Scientist: The target is the flavin reductase ActVB from Actinomycetes: MQRLQSETDLVPIFKEAMASLAASVTLATSLDEDGEPVGFAASTVISVSMDPPLLLVCQDKSARTHPIFSTCSEFAINLLNEEQRDLAVHFSTPGAKRFAETGFIAGRGGVPVHPDALARVHCGRERTIDAGDHTILLGRVREVDTCDGRPLIYQERGFHRIERVPKVTSDRTKSLRRQPGESVVG

The starting nanobody, numbered sequentially along its chain, is: DVQLVESGGGLVNPGGSLRLSCAASGRTFSKAYMGWFRQAPGKEREFVVAIDPQDTTIDAVSLEGRFTISRDNAKNTVYLQINSLRPEDTAVYYCASVYGYGPFGDHKESDFDYWGQGTLVTVSS

The two are predicted to dock like this:
């Protein structure tokens, strides 16, 4: 009996579970050693701390850009809005020129940012953490720009928009206890 | 388990068109991320096109839009339409699929879990 079968069973089930986890689509951007723009698409950005302000993003060790992000001093996180699906697809397209005629501009330190993104978060690289087949890139947040809009979401290997959960009209016979003195907001 | 069977390969003239089919067997075809790769003699297997469960497609820029993927969930089949065929398109074409979580981007052979046996396309010179 092969031990690989039990490990094989775990990974597919884990992938199925994680596909249910909805996440915002982001583009991580920086400059290479020659000052040329580089970037990768990620759905693994997490807010880590408010004091100091930290975030993380995970990068596949096999990615072409991995050496650059492992040693860069600065990077930006571009949180995409729901209208930027085609940009995300473009970043995912092998051979595509990710930064030519795609609307990126020079941000802090020359790092590319997208002016139409929902948020542009400029980070100094705080540290990296080896995590199996990925590297966790911890960023110290130094500048943030935002605009109004709704995020582009990735779930079940597809792109989605969010919809606000409708406000519940309470019936007195159904309420456990309505928020004393408070309203419910989704 | 998931099985993929390609068909439709053959000998074609330059400038011609060909449609490849990949019949999938197994559950949840409508949730599969489907792709096509090709391998020319002496070369590494390379990405051609992919289609997600919502029919969003991604194709390699080097192929200049000559390759179109589509899917028919009722038939559990994915198609590859190849137009304006050139001698350099001669290769074995592989259907591939993957389910569950995965990054969107950098389509590598290792990103796909299930593979067909391939179908040979030969473009005469």
């Amino acid at each position: 009996m092969q031990r690989l079968q039990s490990e094989t069973d775990l990974v597919p089930i884990f992938k199925e579970a994680m596909a249910s986890l909805a996440a915002s689509v982001t583009l991580a951007t920086s400059l290479d050693e020659d000052g040329e723009p580089v970037g990768f698409a990620a759905s693994t950005v997490i807010s880590v701390s408010m004091d100091p302000p930290l975030l993380l993003v995970c990068q596949d060790k096999s990615a072409r850009t991995h050496p650059i992000f492992s040693t860069c001093s600065e990077f930006a996180i571009n949180l995409l809005n729901e209208e930027q699906r085609d940009l995300a697809v473009h970043f995912s397209t092998p051979g595509a020129k990710r930064f030519a005629e795609t609307g990126f501009i020079a941000g802090r330190g020359g790092v590319p940012v997208h002016p139409d993104a929902l948020a542009r978060v400029h980070c100094g690289r705080e540290r990296t953490i080896d995590a199996g087949d990925h590297t966790i890139l911890l960023g110290r947040v130094r500048e943030v720009d935002t605009c109004d809009g709704r995020p582009l979401i990735y779930q079940e290997r597809g792109f989605h928009r969010i919809e606000r959960v409708p406000k519940v009209t309470s019936d007195r016979t159904k309420s456990l206890r309505r928020q004393p003195g408070e309203s419910v907001v989704g | 388990d998931v099985q993929l069977v390609e068909s439709g390969g053959g000998l074609v003239n330059p400038g011609g068109s060909l449609r490849l089919s990949c019949a999938a067997s197994g559950r949840t075809f409508s949730k599969a991320y489907m792709g096509w790769f090709r391998q020319a003699p002496g070369k590494e297997r390379e990405f051609v096109v992919a289609i997600d469960p919502q029919d969003t497609t991604i194709d390699a820029v080097s192929l200049e839009g000559r390759f179109t993927i589509s899917r028919d969930n009722a038939k559990n089949t994915v198609y590859l339409q190849i137009n304006s065929l050139r001698p350099e398109d001669t290769a074995v074409y592989y259907c591939a699929s993957v389910y569950g979580y995965g990054p969107f981007g950098d389509h590598k052979e290792s990103d796909f879990d299930y593979w067909g046996q391939g179908t040979l396309v030969t473009v005469s010179s």

Colleague: All structures and binding effects here are computed, not measured.

Scientist: What does the first step, Q54D+G105F, do?

Colleague: It is predicted to leave the complex about as stable, so the starting design stays. Before and after, binder position 54 in CDR2 only grazes target G158 and F159, and 105 in CDR3 only grazes target S92.

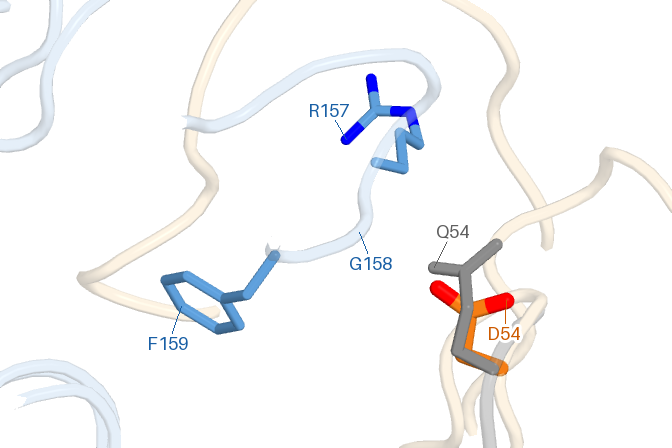
Q54D near target R157, G158 and F159, with the old side chain gray, the new one orange and target residues blue. Dashes in these pictures mark polar contacts in a single prediction; only those that persist from model to model count as bonds in the text.

Scientist: And T56I+D106E?

Colleague: This pair is predicted to stabilize the complex and becomes the best design so far. In CDR2, threonine's hydrogen bond to target R85 gives way to isoleucine packing against R85, V89 and F159, a largely nonpolar patch that plausibly suits it. In CDR3, the longer acid at 106 moves its salt bridge from target R98 to R157. Neither mutation can take the credit alone.

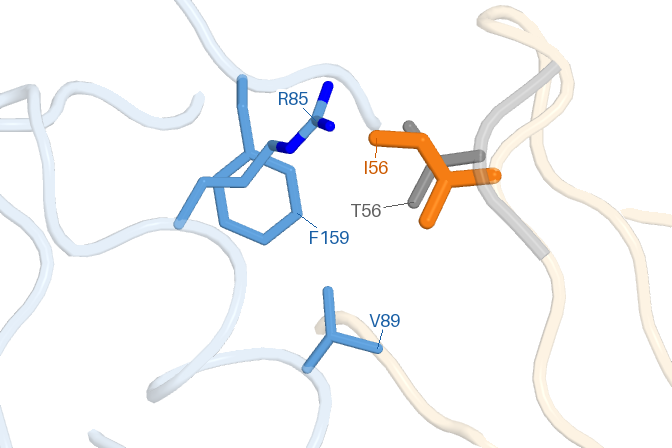
T56I beside target R85, V89 and F159.

Scientist: What about Y101F+G102V in CDR3?

Colleague: They are predicted to destabilize the complex severely, leaving no reliable pose. Binder Y101 normally rests against target K15, M18 and A19, while G102's backbone hydrogen-bonds to target Y154. A branched valine may not fit this turn, though the lost tyrosine hydroxyl could also matter.

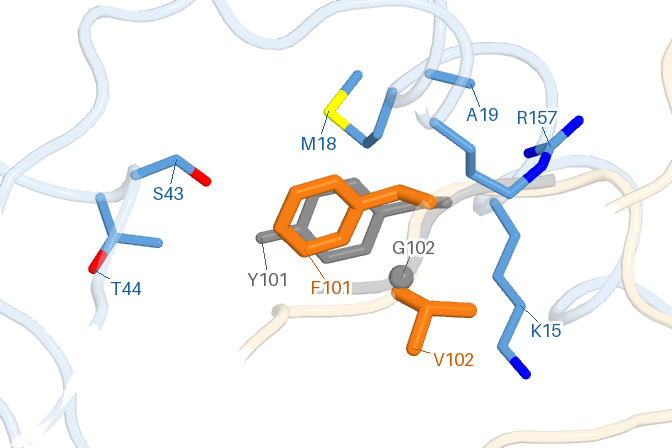
Y101F+G102V with target K15, M18, A19, S43, T44 and R157.

Scientist: How does neighboring G100D fare?

Colleague: Strong destabilization is predicted, again without a trustworthy pose. The glycine's backbone hydrogen-bonds to target R157. An acid might seem a natural partner for arginine, but the loop may need glycine's small size or flexibility.

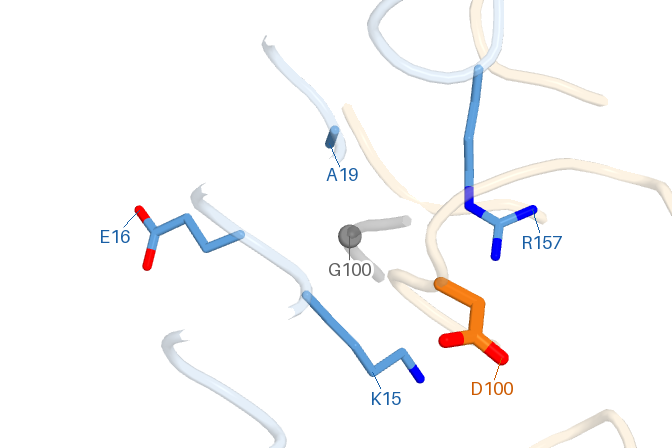
G100D laid onto the earlier design's pose, near target K15, E16, A19 and R157.

Scientist: What happens with D52W in CDR2?

Colleague: It is predicted to stabilize the complex, and is carried forward. Aspartate hardly reaches target R157, whereas tryptophan lies against target V89, R157 and F159 and hydrogen-bonds to Y154. That added contact probably outweighs the loss of binder G102's bond to Y154.

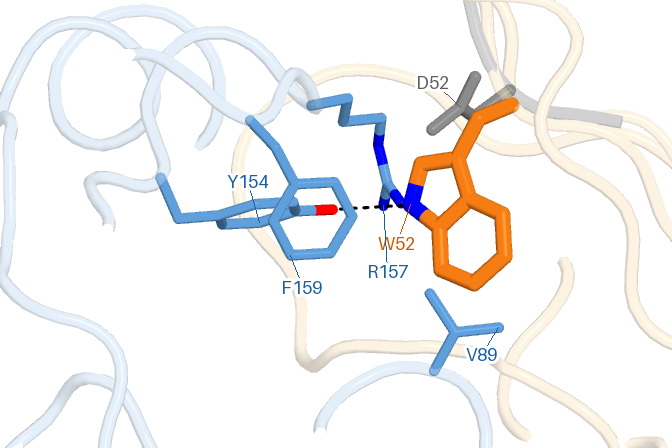
D52W among target V89, Y154, R157 and F159.

Scientist: And G105Y on top of that?

Colleague: The complex is predicted to be destabilized, so glycine stays. Instead of brushing target S92, position 105 now packs against target A41. But binder W52 loses its bond to target Y154, and binder E106 trades target R157 for R64, suggesting that the ring disturbs its surroundings.

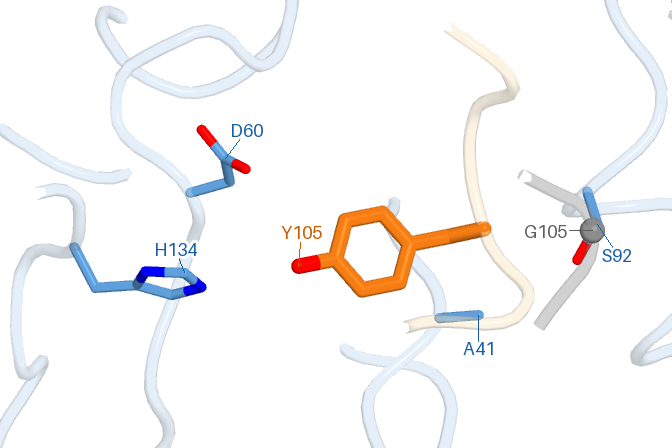
G105Y near target A41, D60, S92 and H134, with the old binder laid onto the new pose.

Scientist: What does W52N do?

Colleague: It is predicted to stabilize the complex, giving a new best design so far. Tryptophan's contacts give way to a hydrogen bond from asparagine to target R157's backbone. Binder Y101 also bonds to R157, G102 regains target Y154, and F104 returns to target V89. A small neutral residue seems to engage the target while leaving CDR3 room to settle.

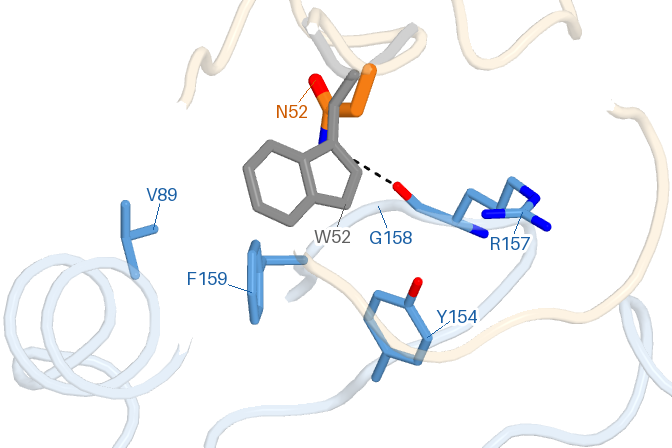
W52N with target V89, Y154, R157, G158 and F159.

Scientist: What about G100D+P103F?

Colleague: Together they are predicted to destabilize the complex greatly, and no dependable pose emerges. Binder P103 only skims target Y154 and R157, but may shape the loop. Since G100D was already damaging alone, this says little about phenylalanine.

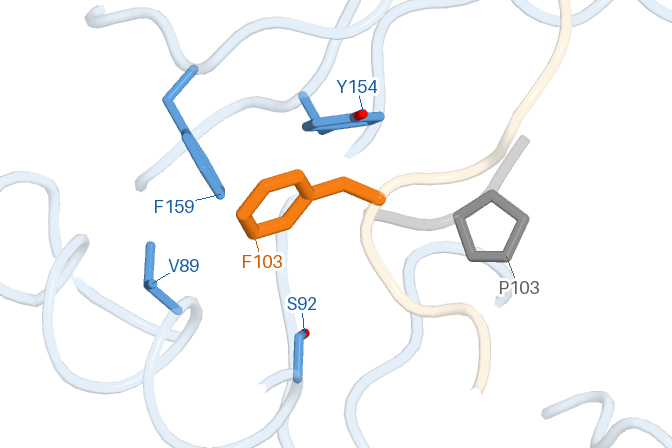
P103F near target V89, S92, Y154 and F159.

Scientist: And G100D alone, now that N52 is present?

Colleague: The prediction is again a large destabilization. Aspartate loses glycine's backbone bond to target R157 and makes only glancing contact. Binder Y101 lets go of target K15, and G102 of target Y154, so the damage appears to spread along the loop.

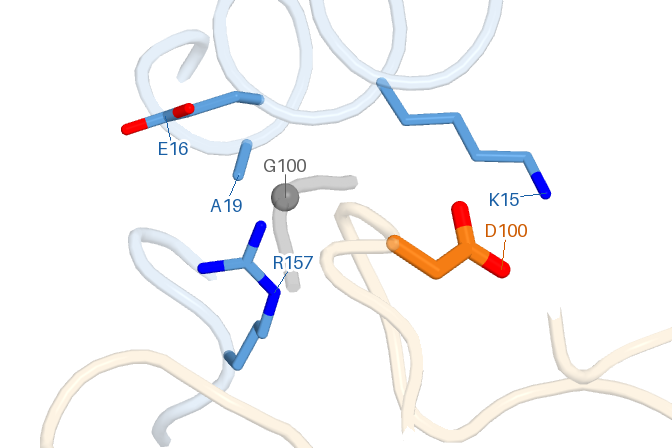
G100D beside target K15, E16, A19 and R157.

Scientist: What does G102N give?

Colleague: A sharply destabilized complex is predicted. Glycine's backbone bond to target Y154 disappears, and asparagine finds no lasting partner. Binder F104 also loses its bond to Y154, and E106 its salt bridge to target R157. Together with the earlier valine, this suggests the turn poorly tolerates a side chain here.

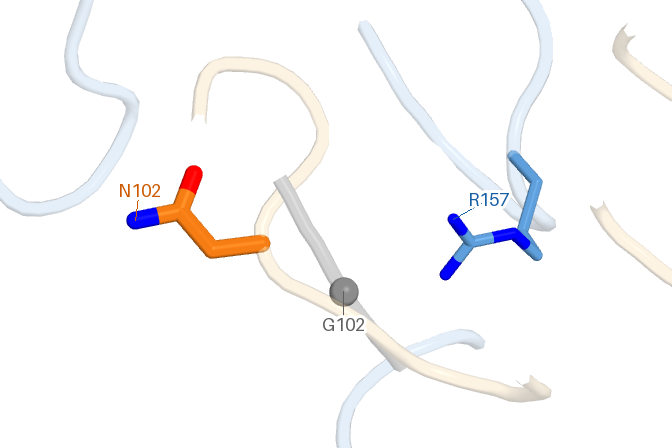
G102N near target R157.

Scientist: How does G105Y fare alongside N52?

Colleague: Here it is predicted to destabilize the complex heavily. Tyrosine packs against target S92, which glycine only brushes, but binder F104 shifts from target V89 toward V25 and A41. That shift alone cannot explain the result, because it also accompanied the favorable D52W.

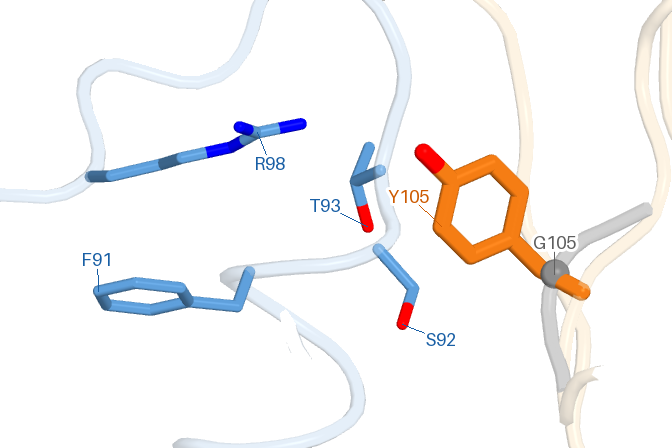
G105Y with target F91, S92, T93 and R98.

Scientist: And F104R, also in CDR3?

Colleague: It is predicted to destabilize the complex markedly. Phenylalanine nestles among target V89, S92, Y154 and F159. Arginine keeps only the packing with Y154, and its backbone bond moves from Y154 to S92. A charged group probably suits this largely hydrophobic pocket poorly.

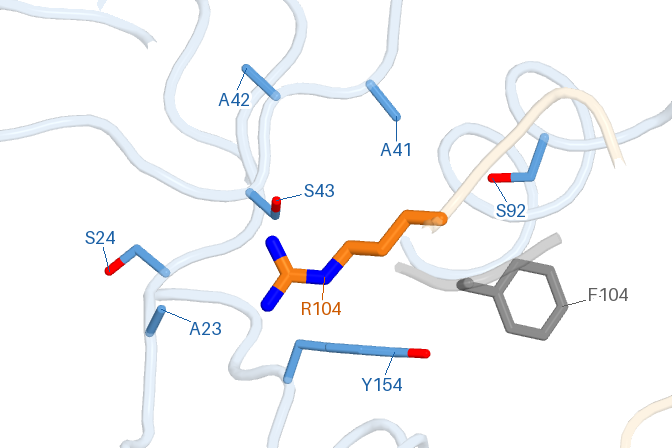
F104R among target A23, S24, A41, A42, S43, S92 and Y154.

Scientist: What about combining them as G100D+F104R?

Colleague: Major destabilization is predicted, with no credible pose. The pair replaces both the glycine bonded to target R157 and the ring in the pocket. Each mutation is damaging alone, and their opposite charges bring no apparent rescue.

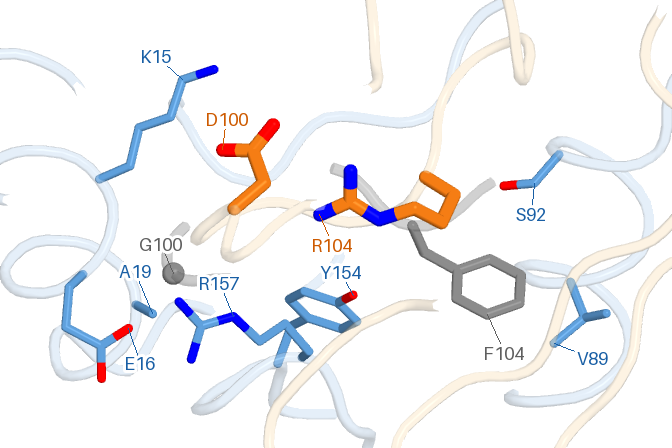
G100D+F104R with target K15, E16, A19, V89, S92, Y154 and R157.

Scientist: And P103F+G105Y?

Colleague: These are predicted to destabilize the complex, though less than G105Y alone on this design. Both positions gain contact: binder F103 packs against target V25, A41, A42 and Y154, while Y105 meets target A41 and makes a backbone bond to R98. However, binder F104 loses target V89, S92 and its bond to Y154, so the new rings seem to displace an existing anchor.

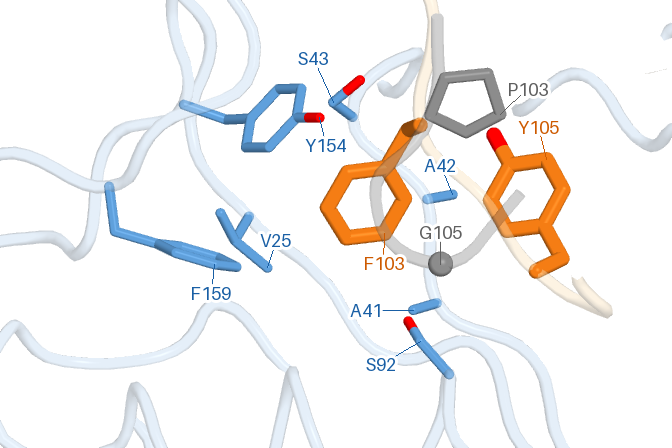
P103F+G105Y among target V25, A41, A42, S43, S92, Y154 and F159.

Scientist: What does G105L do?

Colleague: Leucine is predicted to destabilize the complex substantially. Like glycine it only grazes target S92, and now R157 too, while binder G102 loses target Y154 and F104 leaves target V89 and S92. Bulk here seems to offer little, although phenylalanine was tolerated alongside Q54D in the starting design.

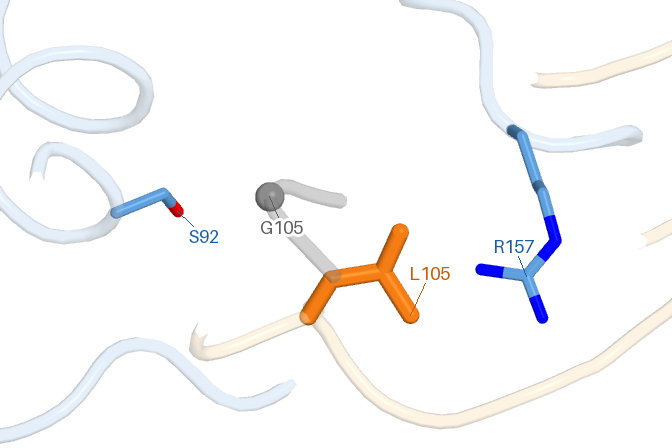
G105L near target S92 and R157.

Scientist: Which design is best overall?

Colleague: The one carrying D52N+T56I+D106E, which is predicted to form a far more stable complex than the start, with a confidently modelled interface: DVQLVESGGGLVNPGGSLRLSCAASGRTFSKAYMGWFRQAPGKEREFVVAINPQDITIDAVSLEGRFTISRDNAKNTVYLQINSLRPEDTAVYYCASVYGYGPFGEHKESDFDYWGQGTLVTVSS

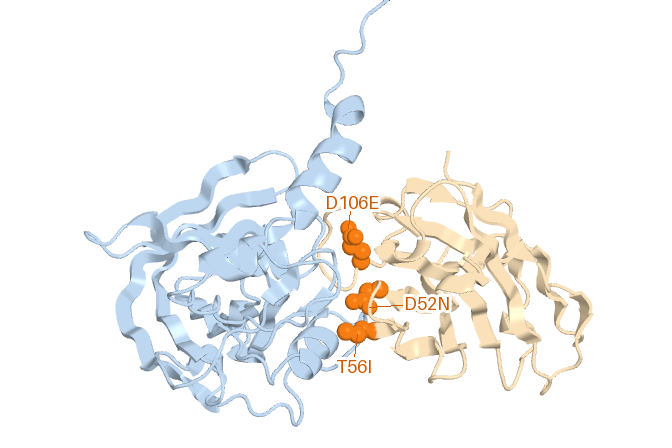
The whole final complex, target pale blue and binder pale orange, with side chains that differ from the start as orange spheres.

Scientist: So what does this target want from a binder?

Colleague: The predictions favor a binder built around target R157, Y154 and F159. In CDR2, they prefer a small, neutral hydrogen-bonding residue at 52 to reach R157's backbone. They favor hydrophobic I56 against target R85 and F159 together with acidic E106 facing R157, though those mutations appear only as a pair.

In CDR3, they favor keeping glycines at 100 and 102 for backbone bonds to target R157 and Y154, Y101 against the target's K15 helix, and aromatic F104 in the pocket beside target V89. They argue against side chains at 100 or 102, charge at 104, and extra bulk around 103 and 105, where new contacts tend to come at the expense of existing ones.